The target is a DUF427 domain-containing protein.

Target sequence: MSKSPGHQQWPEHKVQEQHLDQRVQVEINDEVVTESNDVIKVDEDHCPSRYYFPRSDVRMDKLEQSPATTKCPFKGAAHYYHLNLGDKKFEDAVWTYEEPYEEHRELKDRLAFYDDKFPDIHIELGYQE

Starting minibinder sequence: QRRRRERQRELEERAKLRYFGHLYIEFQKLLKRKLEQGEITKEEAKKELEENLKNLEEEMKDYRPNQ

Folding the sequences together gives this model.
């Protein structure tokens, strides 16, 4: 397995992926934007947990492409979407890795929500059956 | 509104600095172990630390916290 550039420089930094066995829901102001049983949870050192959803389970009609791009040394280049809900706009509240580094290839094209930056975004884990 | 945005930017900058600060500390510890084990010289450690800091500063430019 090839290491990301970040792990080549900082080999002890952990970025761990886990396919969840439970349903995960994203709710914003009492409206469900995403609900999926195919979620990857990412736990990265010194970061809050992140939940990566397949696009097929996300209300894509609520997303507007953003010109913003950023780069994570471990996961790759991130592209952003604004989240539009009613008359509210959550700028750059959703991101994706279109070409993640090989060790994180399973994150490709999945969407994650910036719930620590936007308190109105609530991610809830369902009861495991 | 304006003060909430300034506060948010301050929090994000602190989070960014903390994140990369941890990476820098991890690298310093790695070099210290290599130096103690005789794998590198003091001069090699100094050069590697300077290069790591340069790479860290470059990565910080395009990084957004907690993504």
């Amino acid at each position: 397995m090839s290491k990301s550039p970040g792990h080549q420089q900082w080999p002890e930094h952990k970025v761990q992926e886990q396919h969840l066995d439970q349903r995960v829901q994203v709710e914003i102001n009492d409206e469900v934007v995403t609900e999926s049983n195919d979620v990857i949870k990412v736990d990265e050192d010194h970061c809050p947990s992140r939940y990566y959803f397949p696009r097929s389970d996300v209300r894509m009609d609520k997303l507007e492409q953003s010109p913003a791009t950023t780069k994570c040394p471990f996961k790759g280049a991130a592209h952003y979407y604004h989240l539009n809900l009613g008359d509210k706009k959550f700028e750059d509240a959703v991101w994706t890795y279109e070409e993640p580094y090989e060790e994180h290839r399973e994150l490709k094209d999945r969407l994650a929500f910036y719930d620590d930056k936007f308190p109105d975004i609530h991610i809830e884990l369902g009861y495991q059956e | 509104q304006r003060r909430r945005r300034e506060r948010q930017r301050e929090l994000e900058e602190r989070a960014k600095l903390r994140y990369f600060g941890h990476l820098y500390i991890e690298f310093q510890k790695l070099l210290k172990r290599k130096l103690e084990q005789g794998e590198i010289t003091k001069e090699e450690a100094k050069k590697e630390l300077e290069e790591n800091l340069k790479n860290l500063e470059e990565e910080m430019k395009d990084y957004r916290p907690n993504q």

All structures and outcomes here come from computation, and none has been measured.

## Variant 1: Glu12Gln

In the starting design, the initial reference, Glu12 in the binder's first helix forms a salt bridge with target Lys117. Carrying Glu12Gln, the binder is predicted to bind far worse, and the change is dropped. Glutamine only grazes target Tyr114. Since it is similar in size to glutamate, the missing charge is the likely cause.

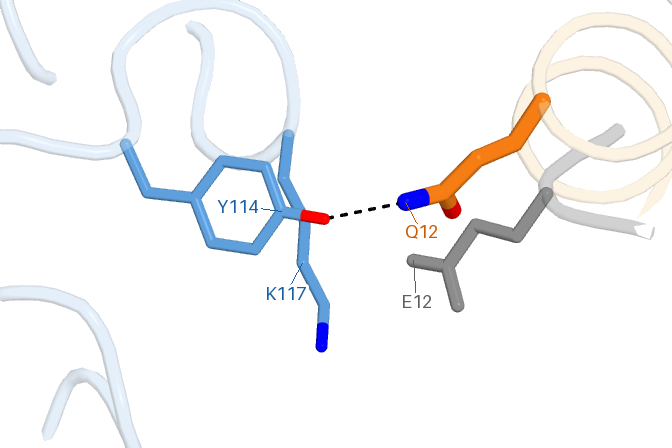
Glu12Gln, with the old side chain gray, the new one orange, and target Tyr114 and Lys117 blue. The close-ups each come from a single predicted structure, whose polar contacts are dashed; only those that persist from model to model count as bonds in the text.

## Variant 2: Gln67Val

Gln67 ends the binder's tail, hydrogen-bonding through its side chain to target Thr70, Tyr80 and Tyr97 and touching Cys72 and Trp95. The computed verdict on Gln67Val is improved binding, making this the reference. Valine nestles against target Tyr80, Trp95 and Tyr114, with backbone hydrogen bonds to Lys75 and Tyr97. This aromatic pocket seems to prefer a compact hydrophobic group.

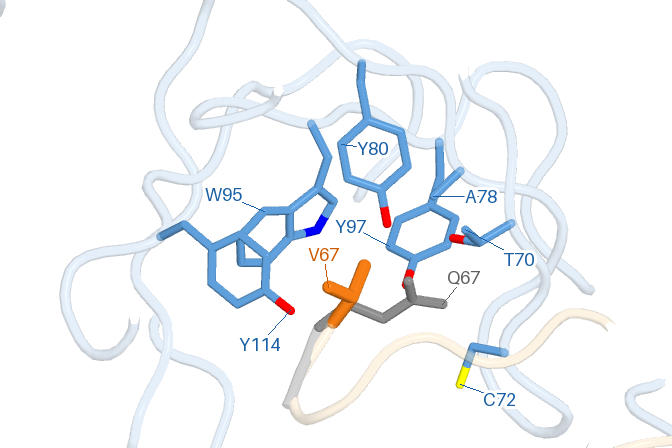
Gln67Val among target Tyr80, Trp95, Tyr97 and Tyr114.

## Variant 3: Leu23Gly

Leu23, in the binder's first helix, rests against target Trp10, His13 and Phe74. Introduced into the reference, Leu23Gly produces a large loss in predicted binding and is discarded. Glycine merely brushes target Gln9, the binder shifts, and its Tyr19 leaves target His13 and Glu44. Leucine probably anchors the helix, which flexible glycine may also weaken.

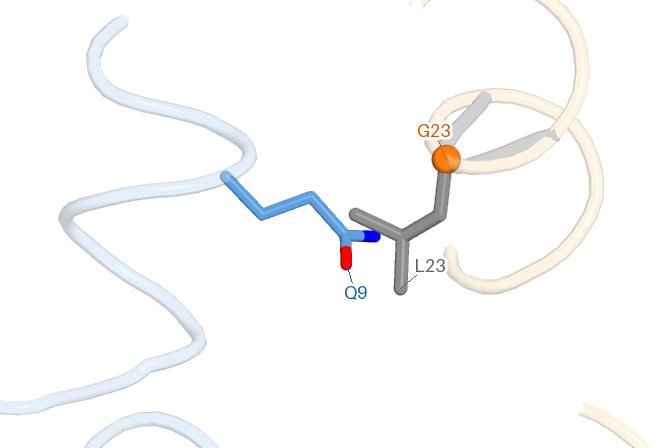
Leu23Gly near target Gln9, with the old binder laid onto the new pose.

## Variant 4: Glu59Trp

Glu59, in the binder's second helix, touches target Trp10 and Pro73 and forms a salt bridge with Lys71. According to the prediction, Glu59Trp makes the binder no better or worse at holding the target, so the reference stands. Tryptophan spreads over target Pro5, Trp10, Lys71, Cys72 and Pro73, and this wider packing may offset the lost bridge.

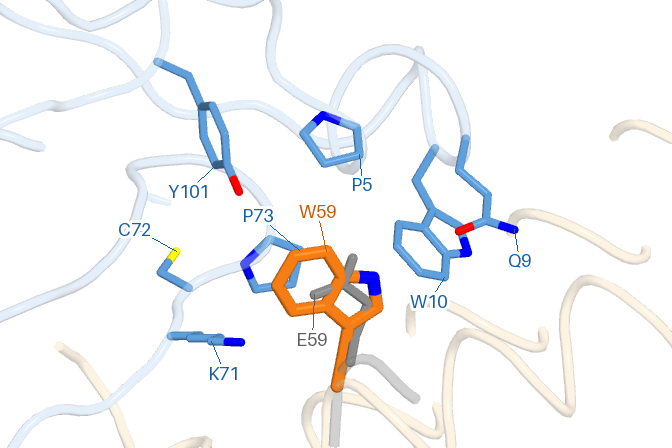
Glu59Trp beside target Pro5, Trp10, Lys71 and Pro73.

## Variant 5: Val67Glu

Binder Val67 sits among target Tyr80, Trp95 and Tyr114. Carrying Val67Glu, the binder is expected to bind far worse, so valine stays. Glutamate keeps those neighbours and hydrogen-bonds to both tyrosines, but this probably cannot repay the cost of pulling a charge out of water.

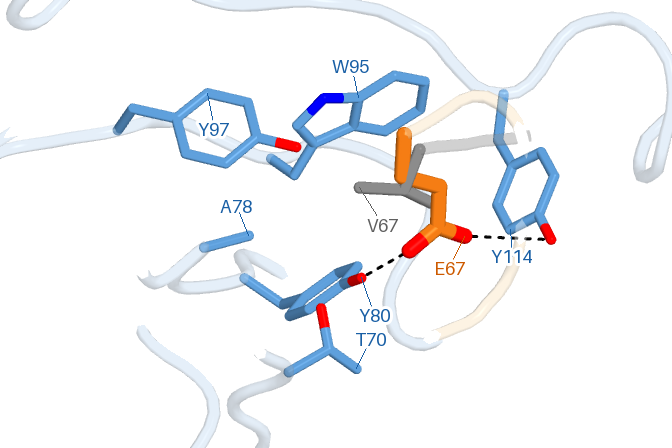
Val67Glu among target Tyr80, Trp95 and Tyr114.

## Variant 6: Asn55Thr

Asn55, in the binder's second helix, hydrogen-bonds to target Gln9. The modelled verdict on Asn55Thr is essentially unchanged binding, and it is not adopted. Threonine only skims target Gln9 and Trp10, suggesting that the hydrogen bond is dispensable.

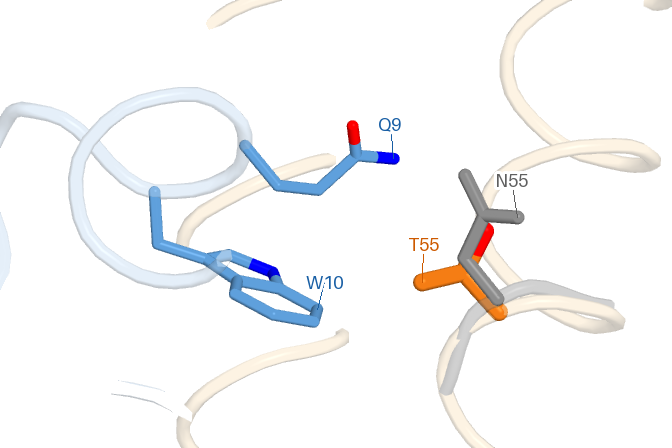
Asn55Thr beside target Gln9 and Trp10.

## Variant 7: Tyr19Ala, Leu23Met, Asn66Ile

Binder Tyr19 touches target His13 and Cys47 and hydrogen-bonds to Glu44, a helical turn from binder Leu23 on target Trp10, His13 and Phe74. In the tail, Asn66 meets target Pro48, Arg50 and Asp116. Introduced together, the changes produce a large predicted loss in binding and are dropped. The binder cannot be placed reliably, so contacts offer no explanation.

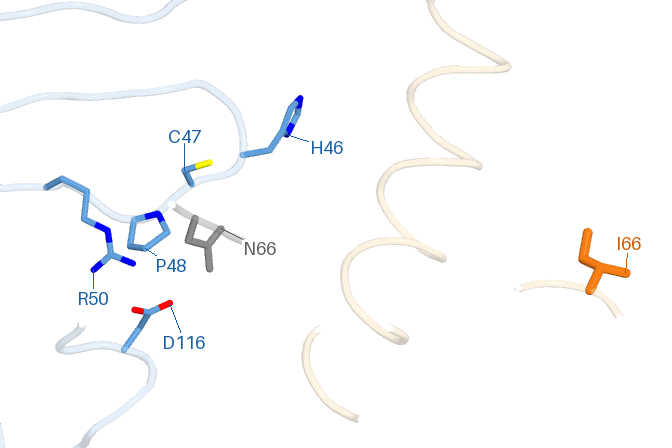
Asn66Ile near target Pro48, Arg50 and Asp116, with the variant laid onto the earlier design's pose.

## Variant 8: Glu26Val, Phe27Met, Asn55Asp

In the binder's first helix, Glu26 lies near the like charge of target Asp45, and Phe27 grazes target Gln9 and Trp10. Binder Asn55 bonds to that same Gln9. According to the prediction, these changes make the binder far worse at holding the target, and none is kept. Valine reaches target Trp10, while methionine and aspartate make only faint contact. Binder Phe20 leaves target Pro73 and the bridge to target Lys71 breaks, which may contribute, but no single change can be blamed.

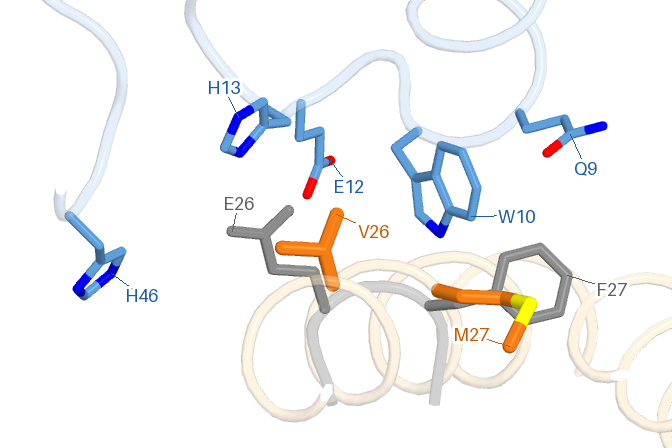
Glu26Val and Phe27Met near target Gln9, Trp10 and His13.

## Variant 9: Glu12Leu, Tyr19Arg, Leu23Met

Binder Glu12 pairs with target Lys117, while binder Tyr19 and Leu23 cover the patch around target His13. Carrying all three changes, the binder is predicted to bind far worse, and the reference stands. No dependable arrangement of the complex emerges. Losing the charge at binder position 12 could be enough, judging by Glu12Gln.

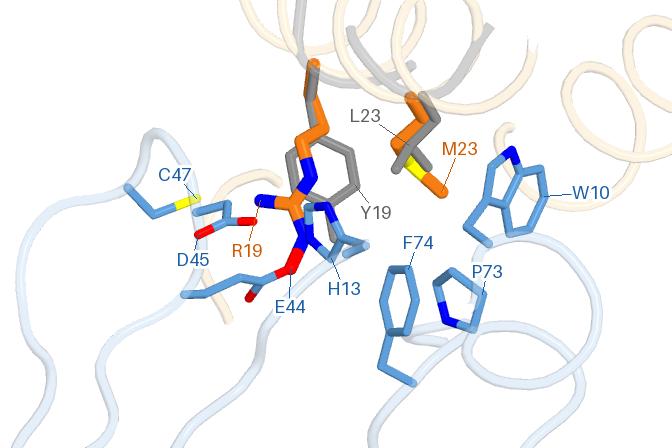
Tyr19Arg and Leu23Met with target Trp10, His13, Glu44 and Phe74.

## Variant 10: Glu26Ile, Asn55Ala, Tyr63His

Binder Glu26 lies near target Asp45, binder Asn55 bonds to target Gln9, and the tail's Tyr63 leans on target Pro73. The computed verdict on these changes is greatly reduced binding, so they are discarded. Isoleucine meets target Trp10, Glu12 and His13, alanine scarcely reaches Gln9, and histidine bonds to the Lys71 backbone. Binder Phe20 and residue 63 both lose their hold on target Pro73, a possible cost that the new contacts do not cover.

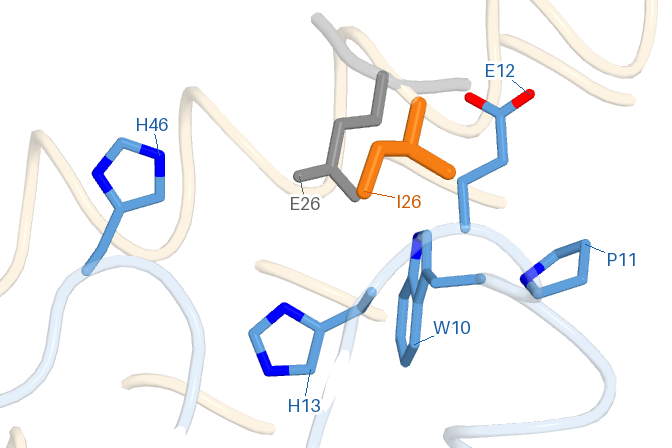
Glu26Ile beside target Trp10, Glu12 and His13.

## Variant 11: Asn52Asp, Glu59Trp, Asn66Gly

In the binder's second helix, Asn52 hydrogen-bonds to target Trp10 and Glu59 pairs with target Lys71. Binder Asn66 contacts target Pro48, Arg50 and Asp116. Introduced into the reference, these changes produce a gain in predicted binding, and all three are carried forward.

Aspartate hydrogen-bonds to both target Gln9 and Trp10, and tryptophan again spans target Pro5, Trp10 and Lys71 through Pro73. Glycine keeps only the backbone bond to target Arg50, perhaps letting the tail settle more easily. Since Glu59Trp alone is neutral, the gain probably requires at least one of the other changes.

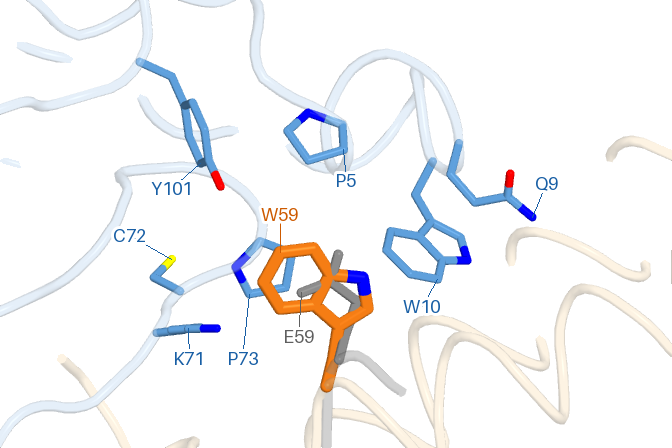
Glu59Trp with target Pro5, Trp10, Lys71, Cys72 and Pro73.

## Variant 12: Pro65Tyr

Pro65, in the binder's tail, makes a backbone hydrogen bond to target Tyr114. According to the prediction, Pro65Tyr leaves the hold on the target about the same, so proline stays. Tyrosine preserves that bond, touches target Cys47 and Pro48, and bonds to the His46 backbone. The binder's main chain may matter more here than its side chain.

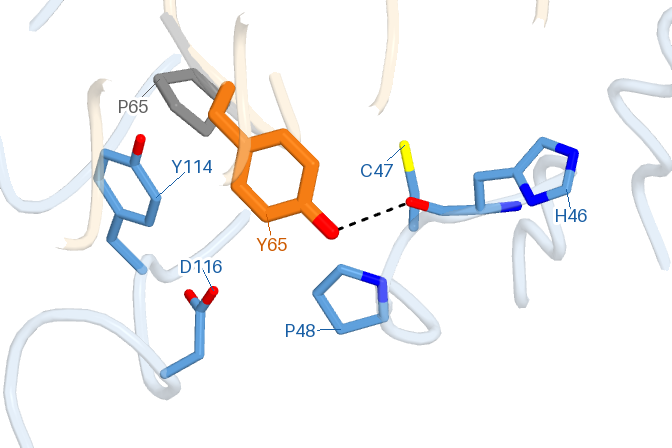
Pro65Tyr near target His46, Cys47, Pro48 and Tyr114.

## Variant 13: Leu30Ile, Arg33Phe, Leu56Val

Binder Leu30 and Leu56 rest on target Pro11 and Trp10 respectively, and binder Arg33 forms a salt bridge with target Glu12. Carrying these changes, the binder is expected to bind like the reference, which is retained. Isoleucine still meets target Pro11, phenylalanine finds no lasting partner, and valine just brushes target Trp10. The lost contacts seem minor, or are offset as binder Phe20 and Glu26 gain others.

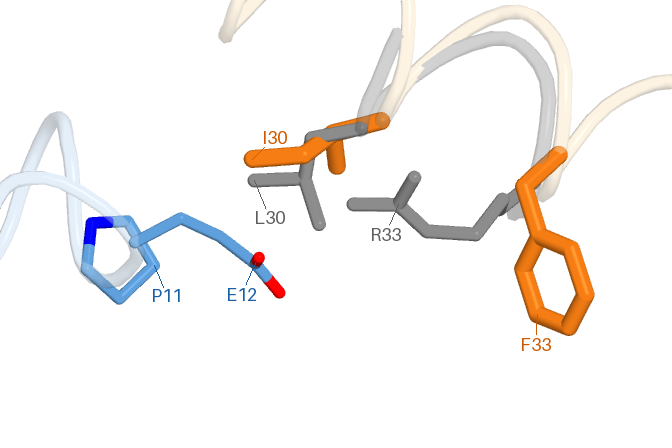
Leu30Ile and Arg33Phe beside target Pro11 and Glu12.

## Variant 14: Gln8Arg, Leu23Val, Arg33Ala

Along the binder's first helix, Gln8 grazes target Lys117, Leu23 contacts target Trp10, His13 and Phe74, and Arg33 pairs with target Glu12. The predicted verdict on these changes is much weaker binding, and they are dropped. Arginine still only grazes target Lys117, alanine loses the bridge, and valine reaches only target Trp10. Because variant 13 tolerates losing that bridge, the shorter side chain at position 23 is the leading suspect.

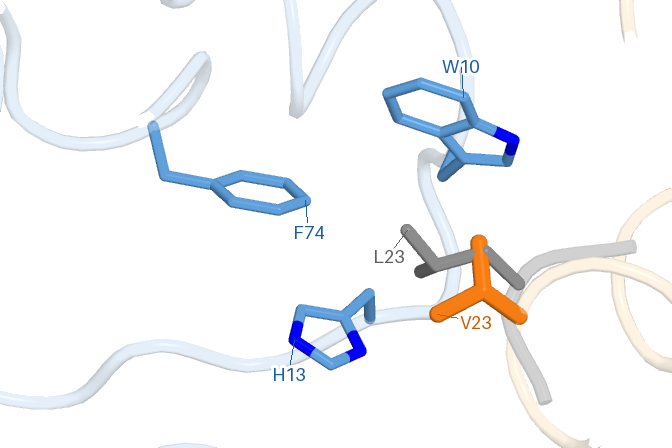
Leu23Val with target Trp10, His13 and Phe74.

## Variant 15: Arg2Gln, Trp59Glu, Gly66Asn

Binder Arg2 has no stable partner, binder Trp59 covers the surface around target Trp10 and Pro73, and binder Gly66 bonds to target Arg50. Introduced into the reference, the changes produce a loss in modelled binding and are not kept. Glutamine stays unengaged, glutamate touches only target Pro73, and asparagine regains target Pro48 and Asp116. This suggests that binder Trp59, Gly66 or both contribute to the earlier gain.

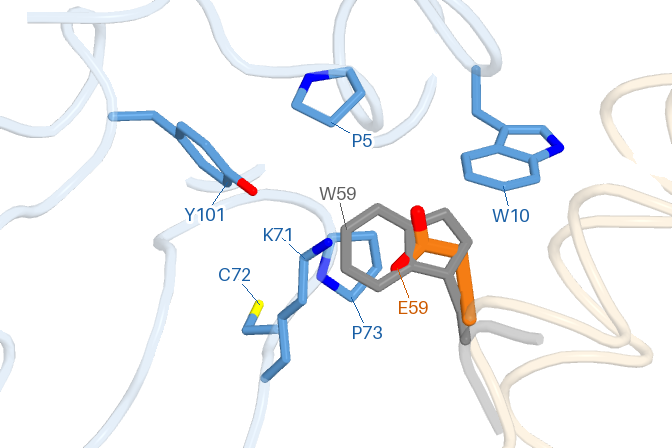
Trp59Glu beside target Pro5, Trp10, Lys71 and Pro73.

## Variant 16: Tyr19Phe

Binder Tyr19 lies against target His13, Glu44 and Cys47, hydrogen-bonding to the glutamate. According to the prediction, Tyr19Phe makes the binder neither better nor worse at holding the target, and tyrosine stays. Phenylalanine contacts target His13, Cys47 and Phe74, so the ring appears sufficient without its hydroxyl.

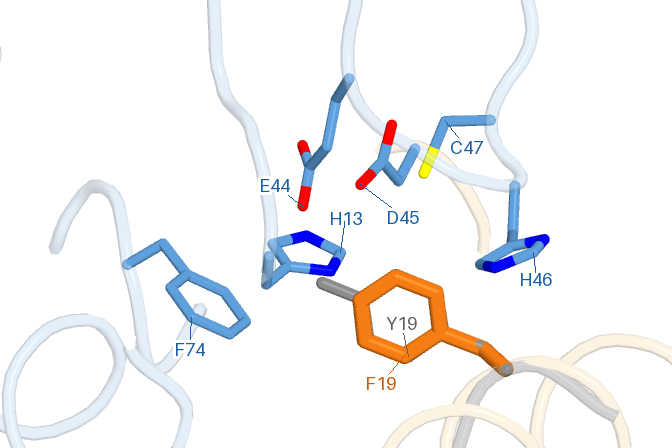
Tyr19Phe among target His13, Glu44, Cys47 and Phe74.

## Variant 17: His22Ala

His22, in the binder's first helix, touches target His46. Carrying His22Ala, the binder is predicted to bind like the reference, which stands. Alanine still reaches target His46, suggesting that the larger side chain adds little.

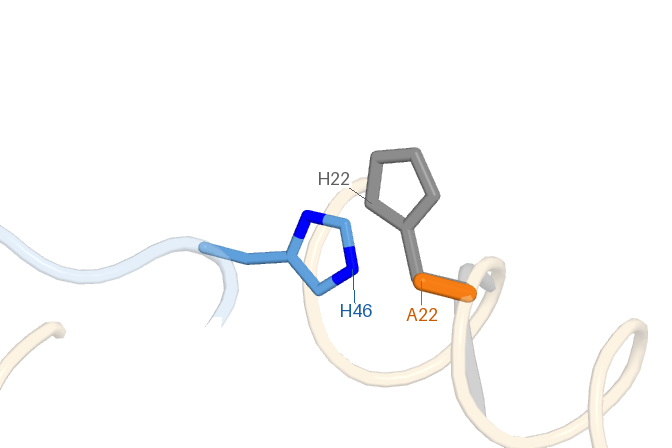
His22Ala beside target His46.

## Variant 18: Leu23Val, Leu30Asn, Arg33Gln

Binder Leu23 sits against target Trp10, His13 and Phe74, while binder Leu30 and Arg33 meet target Pro11 and Glu12 respectively. The computed verdict on these changes is sharply reduced binding, and they are discarded. Asparagine hydrogen-bonds to target Glu12, glutamine has no persistent contact, and valine again misses target His13 and Phe74. The repetition points to Leu23Val, though it is never tested alone.

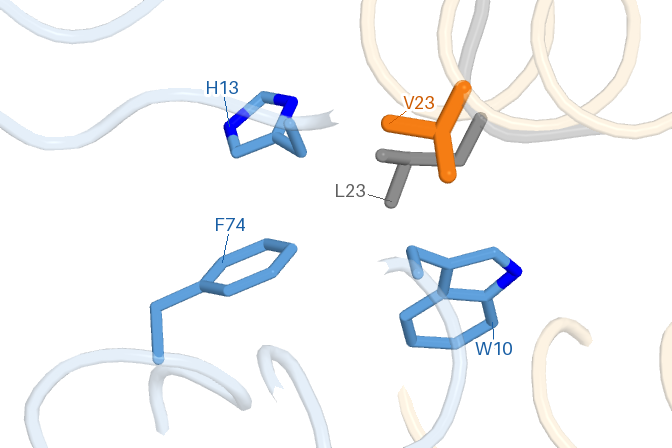
Leu23Val near target Trp10, His13 and Phe74.

## What this target wants

The best design is variant 11, which carries Asn52Asp, Glu59Trp, Asn66Gly and Gln67Val. It is predicted to bind far better than the start, with a confidently modelled interface.

Final sequence: QRRRRERQRELEERAKLRYFGHLYIEFQKLLKRKLEQGEITKEEAKKELEEDLKNLEEWMKDYRPGV

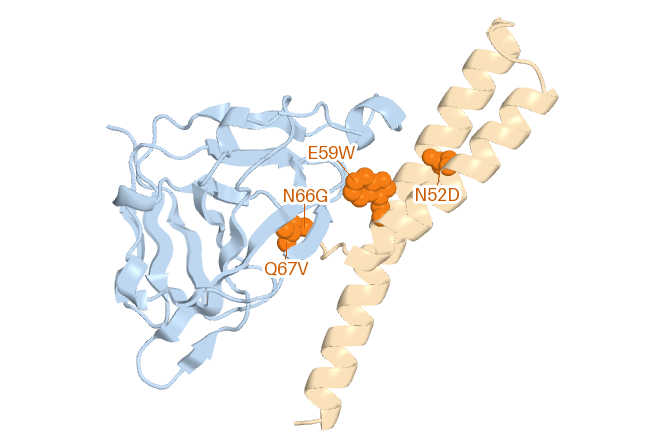
The final complex, with the target pale blue, the binder pale orange, and side chains that differ from the start as orange spheres.

The predictions favor three binder anchors: an acid at position 12 facing target Lys117, leucine at 23 reaching target Trp10, His13 and Phe74, and a compact hydrophobic residue at 67 against target Trp95 and Tyr114. They also favor binder Asp52, Trp59 and Gly66 as a set, with individual contributions unresolved.

Elsewhere on the binder, tyrosine and phenylalanine serve equally at 19, and positions 22, 55 and 65 tolerate the single changes tried. The predictions argue against neutralizing position 12, shortening 23 or placing an acid at 67. Branched hydrophobic residues at 26 also warrant caution, although both fare poorly in combination with other changes and neither is tested alone.